The starting design is a nanobody that sits against B174, a bacterial protein, using its three CDR loops and part of its framework. No assay stands behind what follows: the structures and all effects on binding are a model's predictions.

Target sequence: MPVGGKWVKVASADELSNCQVMGVEAMGIPVALYSVDGEVFATADMCSHGKARLSDGYLDELEIECPLHQGTFDIRTGAPVKAPCVVPVQSFPARIENSEVLVFIDE

Starting nanobody: EVQLVESGGGLVQAGGSLRLFCAASGFTVGSYSMAWLRQAPGKRREWVALIWNDGRTYYADSVKDRFTISRDNAKNTVSLQMNSLKPEDTAIYFCARFSYTGDVLWGQGTQVTVSS

The predicted pose of the binder on its target:
Amino acid sequence: MPVGGKWVKVASADELSNCQVMGVEAMGIPVALYSVDGEVFATADMCSHGKARLSDGYLDELEIECPLHQGTFDIRTGAPVKAPCVVPVQSFPARIENSEVLVFIDE
Amino acid sequence: EVQLVESGGGLVQAGGSLRLFCAASGFTVGSYSMAWLRQAPGKRREWVALIWNDGRTYYADSVKDRFTISRDNAKNTVSLQMNSLKPEDTAIYFCARFSYTGDVLWGQGTQVTVSS
């Protein structure tokens, strides 16, 4: 029976905890990882408003600021929060299991 | 060819309901993340409702509990049920397909006008 996606190991939990925001690749997809209060979140790493990595931006609580346009996205949902962001970025389920960060990629 | 075509817009009295449809061709809606956005005259385009490819749905605060996004894989459509409509919901409504590379495919839009 085909499965709609799979969990991909992308980083160690310690590595993410140390840097709080990091860029990784999951099955060829650039993904930004975030760690906030022991929880992990994931979005597409490419900002929807230009060629910039969200993993190079500034995380303020649950909002990631794009380094190019300074608009923000909610790291839980990928939805835009502050202008000039209009178009969401893809959100991915993420979790920690056995000290590894896993991201769910729907194939 | 890959495209999105919106339909179902029109004129409706405040408090009324309307259902928008977005028909996709050239790809399967169930494999992609989809959204409805809207643009009122003189305003920036704003997101309204999202359905991620894993099925999670999210709504802008201004429409939460009034609008419902859904997808019908058999008809290859995404729809937006809009209830309790207000004059401030007046806008051109756009369907959009997202990719994880940041590329966006837009429809042409459908006009919704809510009279007071």

Residues are numbered sequentially along each chain, not by an antibody scheme. The nanobody lies across the target's loop residues from T77 to P80 and from V86 to P93. On one side, binder residues R45, W47, L50, F98, V104 and W106 cover a nonpolar patch made of target A79, P80, V86, V87 and P88. On the other, binder S33, W52, N53 and R56 form hydrogen bonds among target T77, Q90 and S91, while binder Y100 reaches target I29.

Each candidate is compared with the parent sequence, the best design up to that point.

## Candidate 1

Problem: What happens when the binder's CDR2 changes from Y to F at position 58?

Solution: The candidate is predicted to bind more tightly. Both rings pack against target T77. The tyrosine hydroxyl has no hydrogen-bond partner on the target, so removing it may spare the cost of partly burying a polar group. F58 joins the parent sequence.

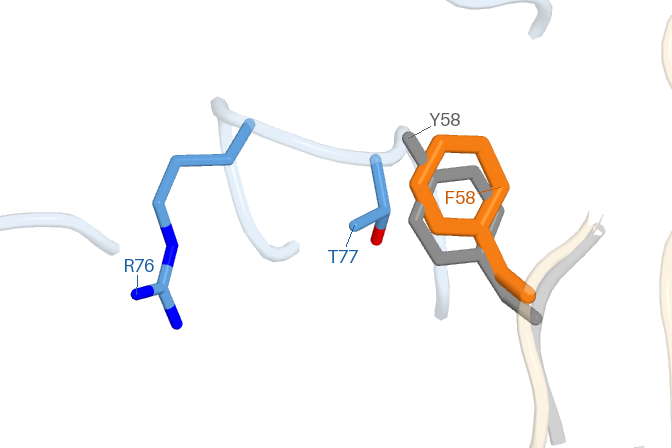
Y to F at position 58 beside target R76 and T77, with the old side chain gray, the new one orange and target residues blue. Throughout, dashed lines are the polar contacts of just the one model drawn; the text goes by what most predictions agree on, which may be fewer bonds.

## Candidate 2

Problem: Does T to K at position 101, in CDR3, make a difference?

Solution: Predicted affinity is essentially unchanged. Binder T101 only grazes target M46, and lysine finds no lasting partner. The position seems too peripheral for the new charge to matter, and T101 stays.

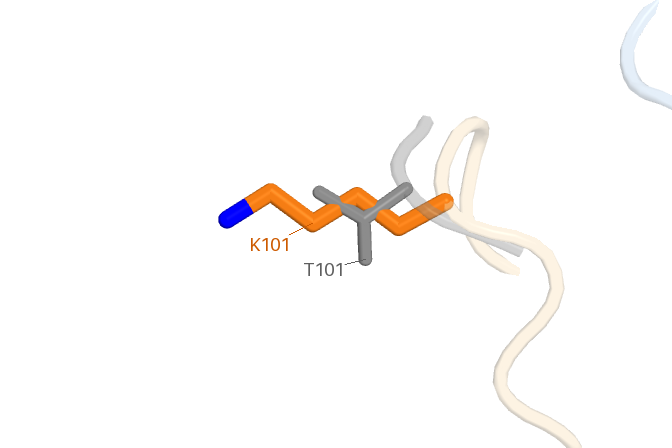
T to K at position 101, with no target residue near enough to be drawn.

## Candidate 3

Problem: Also in CDR3, how does F to M at position 98 fare?

Solution: The mutation is computed to be about neutral. Phenylalanine lies against target V87 and P88, whereas methionine keeps only P88, and binder N53 loses a hydrogen bond to the backbone of target D106. A flexible nonpolar chain is apparently an adequate substitute for the ring, but it is not adopted.

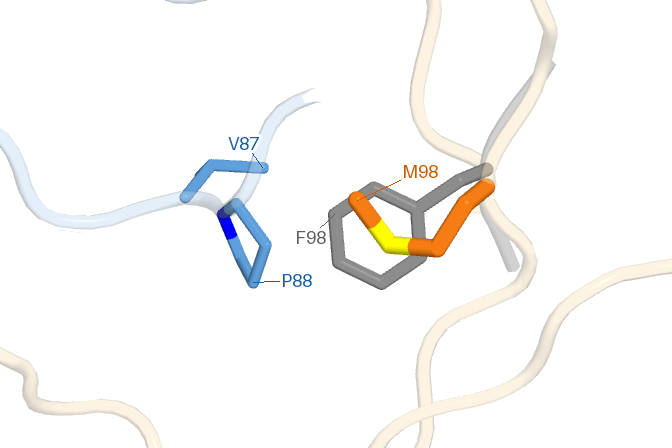
F to M at position 98, with target V87 and P88.

## Candidate 4

Problem: What follows from R to I at position 56, in CDR2?

Solution: Predicted affinity falls sharply. Binder R56 hydrogen-bonds to both the backbone and side chain of target S91, and packs against S91 and P93. Isoleucine has neither that reach nor any side-chain donor, which may be why the model cannot place this candidate reliably. R56 stays.

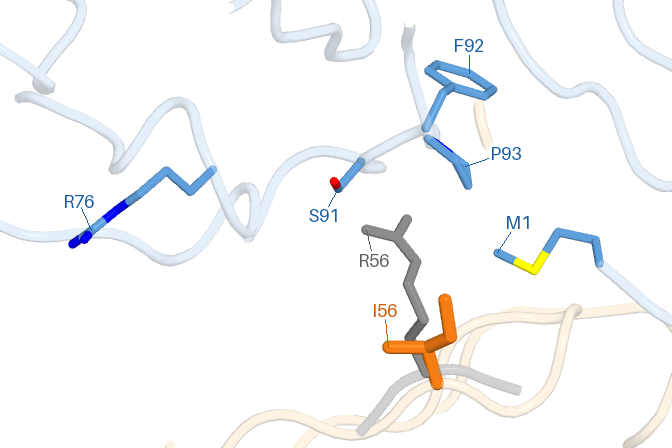
R to I at position 56, overlaid on the parent's pose, with target R76, S91, F92 and P93.

## Candidate 5

Problem: In CDR1, what is the effect of S to T at position 33?

Solution: It is predicted to destabilize the complex severely. Binder S33 hydrogen-bonds to target Q90, and with threonine no dependable binding arrangement emerges. Since the hydroxyl is still there, the added methyl group may be crowding a tight space. The parent keeps serine.

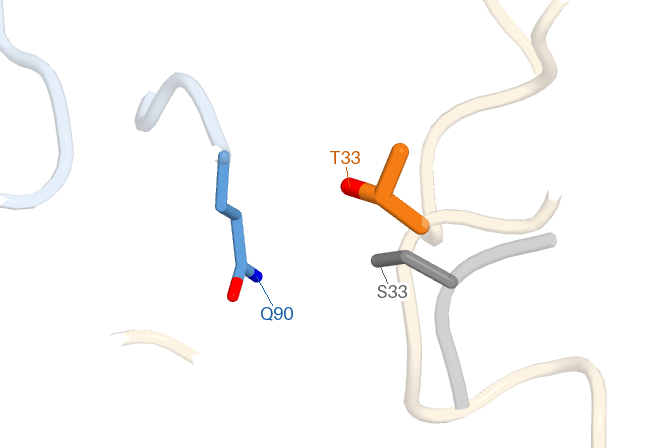
S to T at position 33, with target Q90.

## Candidate 6

Problem: Back in CDR3, what does F to I at position 98 do?

Solution: This mutation is predicted to boost binding greatly. Isoleucine touches target V87 and P88 just as phenylalanine does, and binder W47 now reaches P88 too. So small a change in contacts hardly explains the size of the effect, though a compact, branched side chain may fit the patch more snugly than a ring or a flexible methionine. I98 is carried forward with F58.

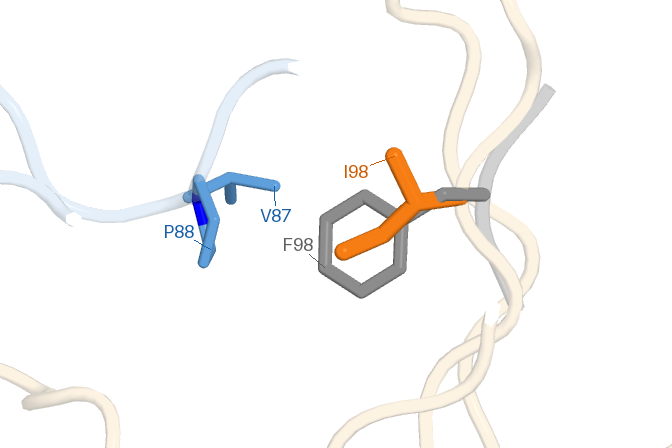
F to I at position 98, with target V87 and P88.

## Candidate 7

Problem: How does the complex respond to L to R at position 50, in CDR2?

Solution: The candidate is predicted to bind far more weakly. Binder L50 rests on target P88, while the arginine version yields no trustworthy pose. A long, charged side chain probably cannot be accommodated against this nonpolar surface, and L50 remains.

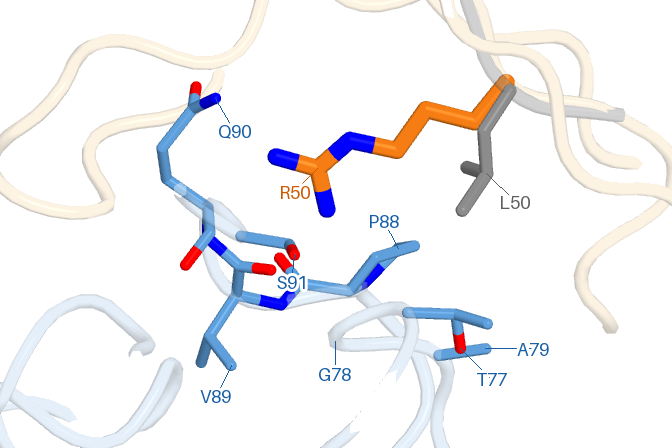
L to R at position 50, overlaid on the parent's pose, with target A79, P88 and their neighbors.

## Candidate 8

Problem: With I98 now in the parent sequence, what comes of R to I at position 56?

Solution: Once again it is computed to be highly unfavorable. Arginine's hydrogen bonds to target S91 and its packing on P93 give way to an uncertain placement of the whole binder. The change at 98 evidently does not compensate, so R56 is kept.

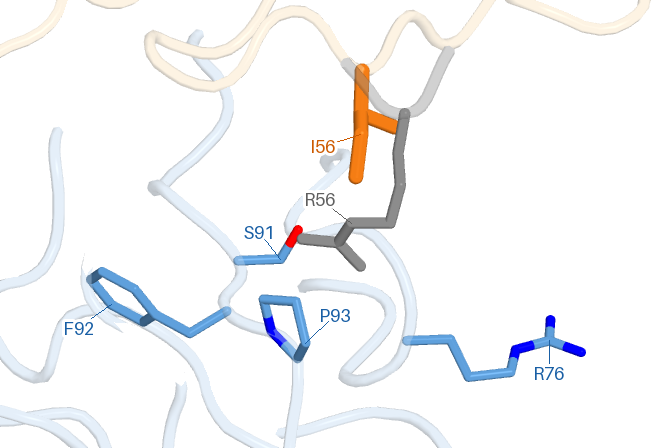
R to I at position 56, with target R76, S91, F92 and P93.

## Candidate 9

Problem: What should we expect from F to V at position 58, in CDR2?

Solution: Predicted affinity falls. Valine still meets target T77, so the identity of the partner does not explain the loss. The smaller side chain presumably covers it less fully than a ring, and F58 stays.

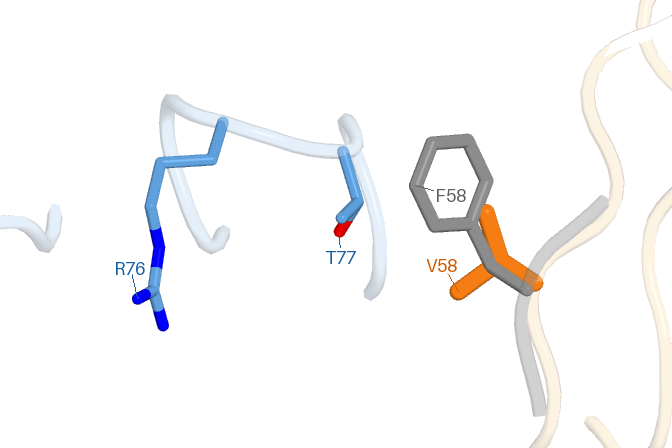
F to V at position 58, with target R76 and T77.

## Candidate 10

Problem: And F to N at position 58?

Solution: This is predicted to diminish binding markedly. Asparagine retains the packing on target T77 and even adds a hydrogen bond to it. However, binder W52 loses its bond to the T77 backbone, and binder D54 and Y100 lose touch with target P93 and F92, respectively. Taken together, the variants suggest that position 58 is best served by a broad, nonpolar ring. The parent is unchanged.

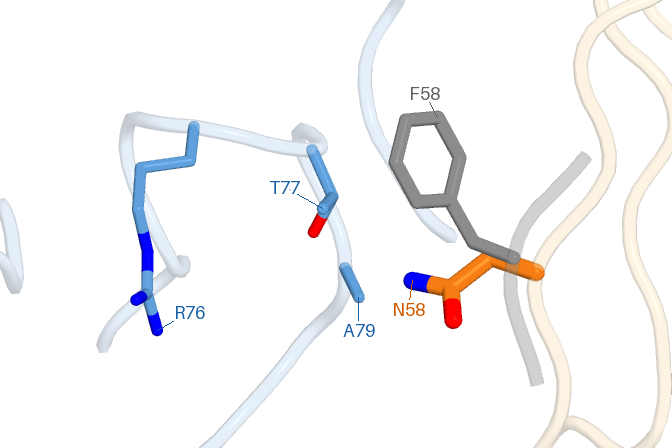
F to N at position 58, with target R76, T77 and A79.

## Candidate 11

Problem: What does reversing a CDR2 charge, with R to E at position 56, bring about?

Solution: The complex is predicted to be strongly destabilized, and the model settles on no clear pose. Glutamate cannot donate hydrogen bonds to target S91 as arginine does. Neutral isoleucine also fares badly, so the loss of arginine's contacts is a likelier cause than the negative charge alone. R56 stays.

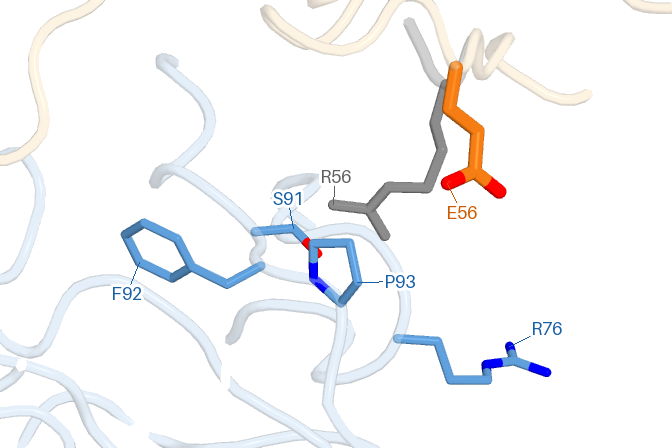
R to E at position 56, overlaid on the parent's pose, with target R76, S91, F92 and P93.

## Candidate 12

Problem: How does a neutral amide compare, with R to N at position 56?

Solution: Here too, predicted affinity drops steeply. Asparagine loses target S91 and merely brushes P93, although binder W52 picks up a hydrogen bond to S91. Being a donor is apparently insufficient without arginine's length, and the parent retains R56.

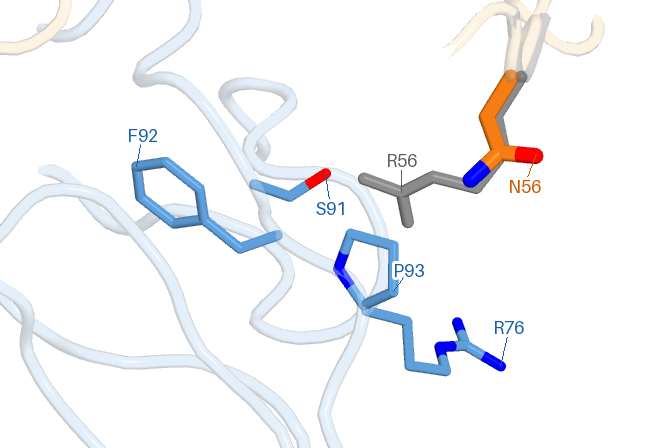
R to N at position 56, with target R76, S91, F92 and P93.

## Candidate 13

Problem: Returning to CDR1, what about S to K at position 33?

Solution: The mutation is computed to be very unfavorable. In place of serine's hydrogen bond to target Q90, there is no convincing docked structure at all. Threonine and lysine differ in chemistry but are both larger than serine, which points to limited room. S33 is kept.

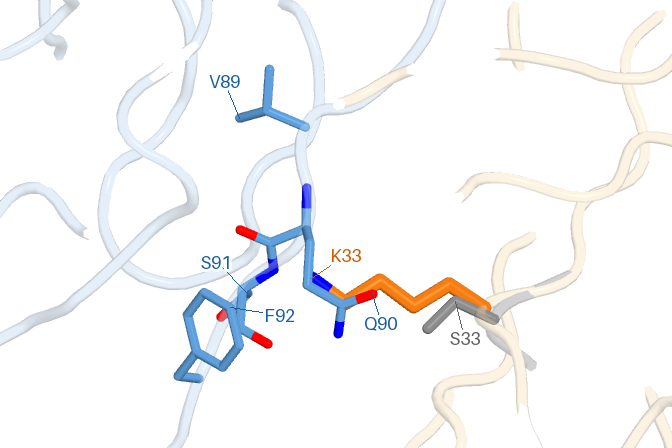
S to K at position 33, overlaid on the parent's pose, with target V89, Q90, S91 and F92.

## Candidate 14

Problem: In CDR2, what results from W to Y at position 52?

Solution: The candidate is predicted to bind more weakly. Binder W52 hydrogen-bonds to the backbone of target T77 and lies along P88 through S91. Tyrosine keeps that bond, packs on T77 and adds a bond to the V89 backbone, but gives up packing on P88 and V89. Binder W47 also loses a bond to the backbone of target P80. The gains seem not to repay the losses, and this mutation is dropped.

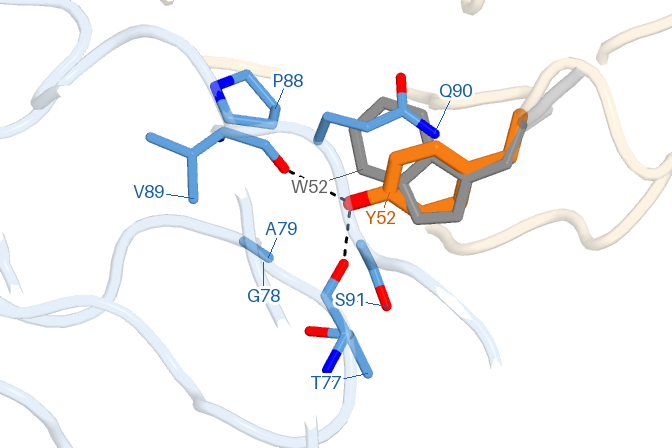
W to Y at position 52, with target T77 and P88 through S91.

## Candidate 15

Problem: What about W to Q at position 52?

Solution: Predicted affinity rises. Like tyrosine, glutamine surrenders tryptophan's packing on target P88 and V89 and bonds to the backbones of T77 and V89. Unlike tyrosine, it also bonds to both the backbone and side chain of S91. A slim amide that can donate and accept may match this polar site better than either ring.

Elsewhere, binder A35 and L37 gain packing on target P88 and V87, respectively, and binder R56 bonds to the backbone of target R76. Binder S33 and Y100 lose their contacts with target Q90, and binder W47 loses its bond to target P80. Q52 enters the parent sequence.

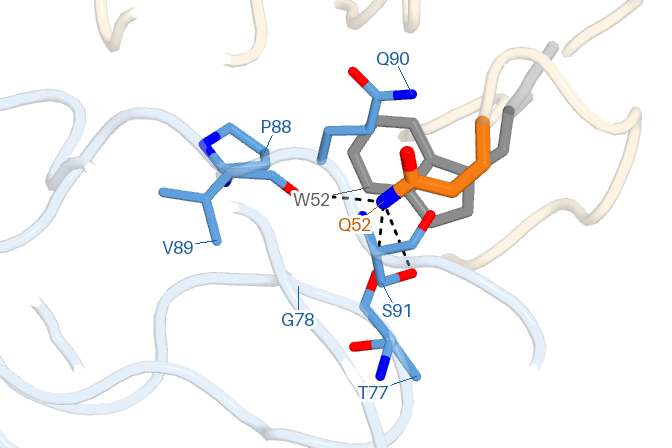
W to Q at position 52, with target T77, V89, Q90 and S91.

## Candidate 16

Problem: In CDR3, what is the consequence of I to R at position 98?

Solution: The mutation is predicted to diminish binding severely. Isoleucine packs against target V87, P88 and V89. Arginine trades the P88 packing for hydrogen bonds to the backbones of target C47, V87 and P88. Binder S33, L50 and Y100 gain some packing, but binder R45, N53 and R56 lose contacts with target V86, D106 and P93, respectively. The new bonds probably cannot pay for burying a charge where F, M and I are all accommodated. I98 stays.

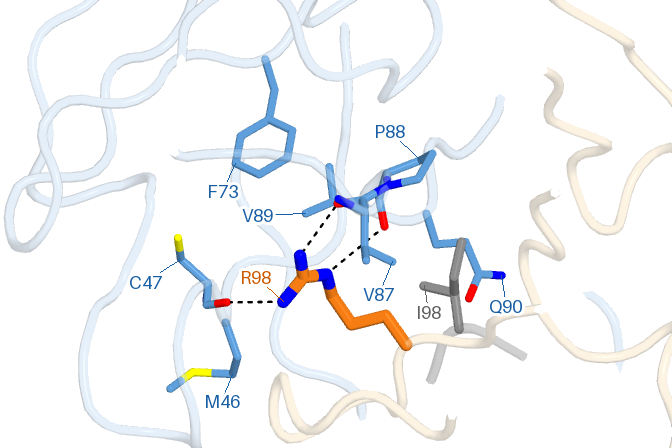
I to R at position 98, with target C47, V87, P88 and V89.

## Candidate 17

Problem: Nearby in CDR3, how does Y to K at position 100 turn out?

Solution: The candidate is predicted to bind much more weakly. Tyrosine rests on target I29 and P30. Lysine keeps I29, reaches F92 and Q90, bonds to Q90 through its own backbone and forms a salt bridge with target D106. Binder N53 shifts its bond from the backbone of D106 to the side chain. Yet the P30 contact disappears, and binder D54 and R56 both leave target P93. That lost packing may outweigh the salt bridge, so Y100 remains.

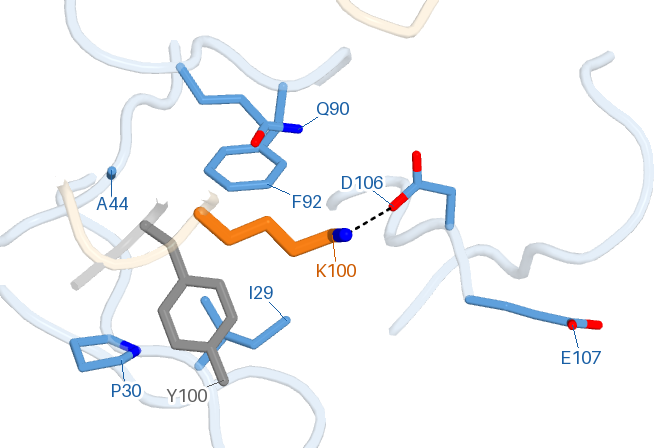
Y to K at position 100, with target I29, P30, Q90, F92 and D106.

## What the target wants from a binder

The best design carries Y to F at position 58, F to I at position 98 and W to Q at position 52. It is predicted to bind far more tightly than the starting nanobody, with a confidently modelled interface.

Final nanobody: EVQLVESGGGLVQAGGSLRLFCAASGFTVGSYSMAWLRQAPGKRREWVALIQNDGRTFYADSVKDRFTISRDNAKNTVSLQMNSLKPEDTAIYFCARISYTGDVLWGQGTQVTVSS

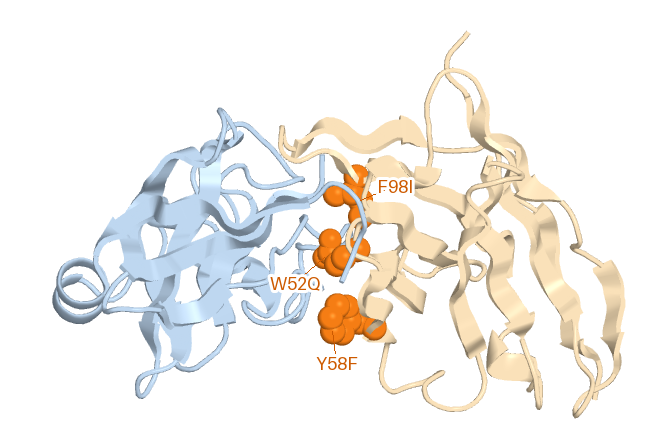
The final complex, with the target pale blue, the binder pale orange and the side chains that differ from the start as orange spheres.

Over the target's nonpolar patch, centered on V87 and P88, the predictions favor branched hydrocarbon side chains: isoleucine at binder position 98 and leucine at 50. Binder A35, L37, R45, W47, V104 and W106 complete that surface, though none is varied here. At the margins, the predictions favor aromatic rings, with binder F58 on target T77 and binder Y100 on target I29 and P30.

Around target S91, they favor polar side chains with the right reach. Glutamine at binder position 52 links target T77, V89 and S91, and arginine at 56 spans target R76, S91 and P93. Binder position 33 appears to need a small residue even though its bond to target Q90 is absent from the final design, while 101 tolerates lysine.

The predictions argue against enlarging binder S33, replacing R56, putting arginine at 50 or 98, or giving up the rings at 58 and 100. An added hydrogen bond or salt bridge is not enough by itself: at 58, 98 and 100, such gains come with lost contacts elsewhere and much weaker predicted binding.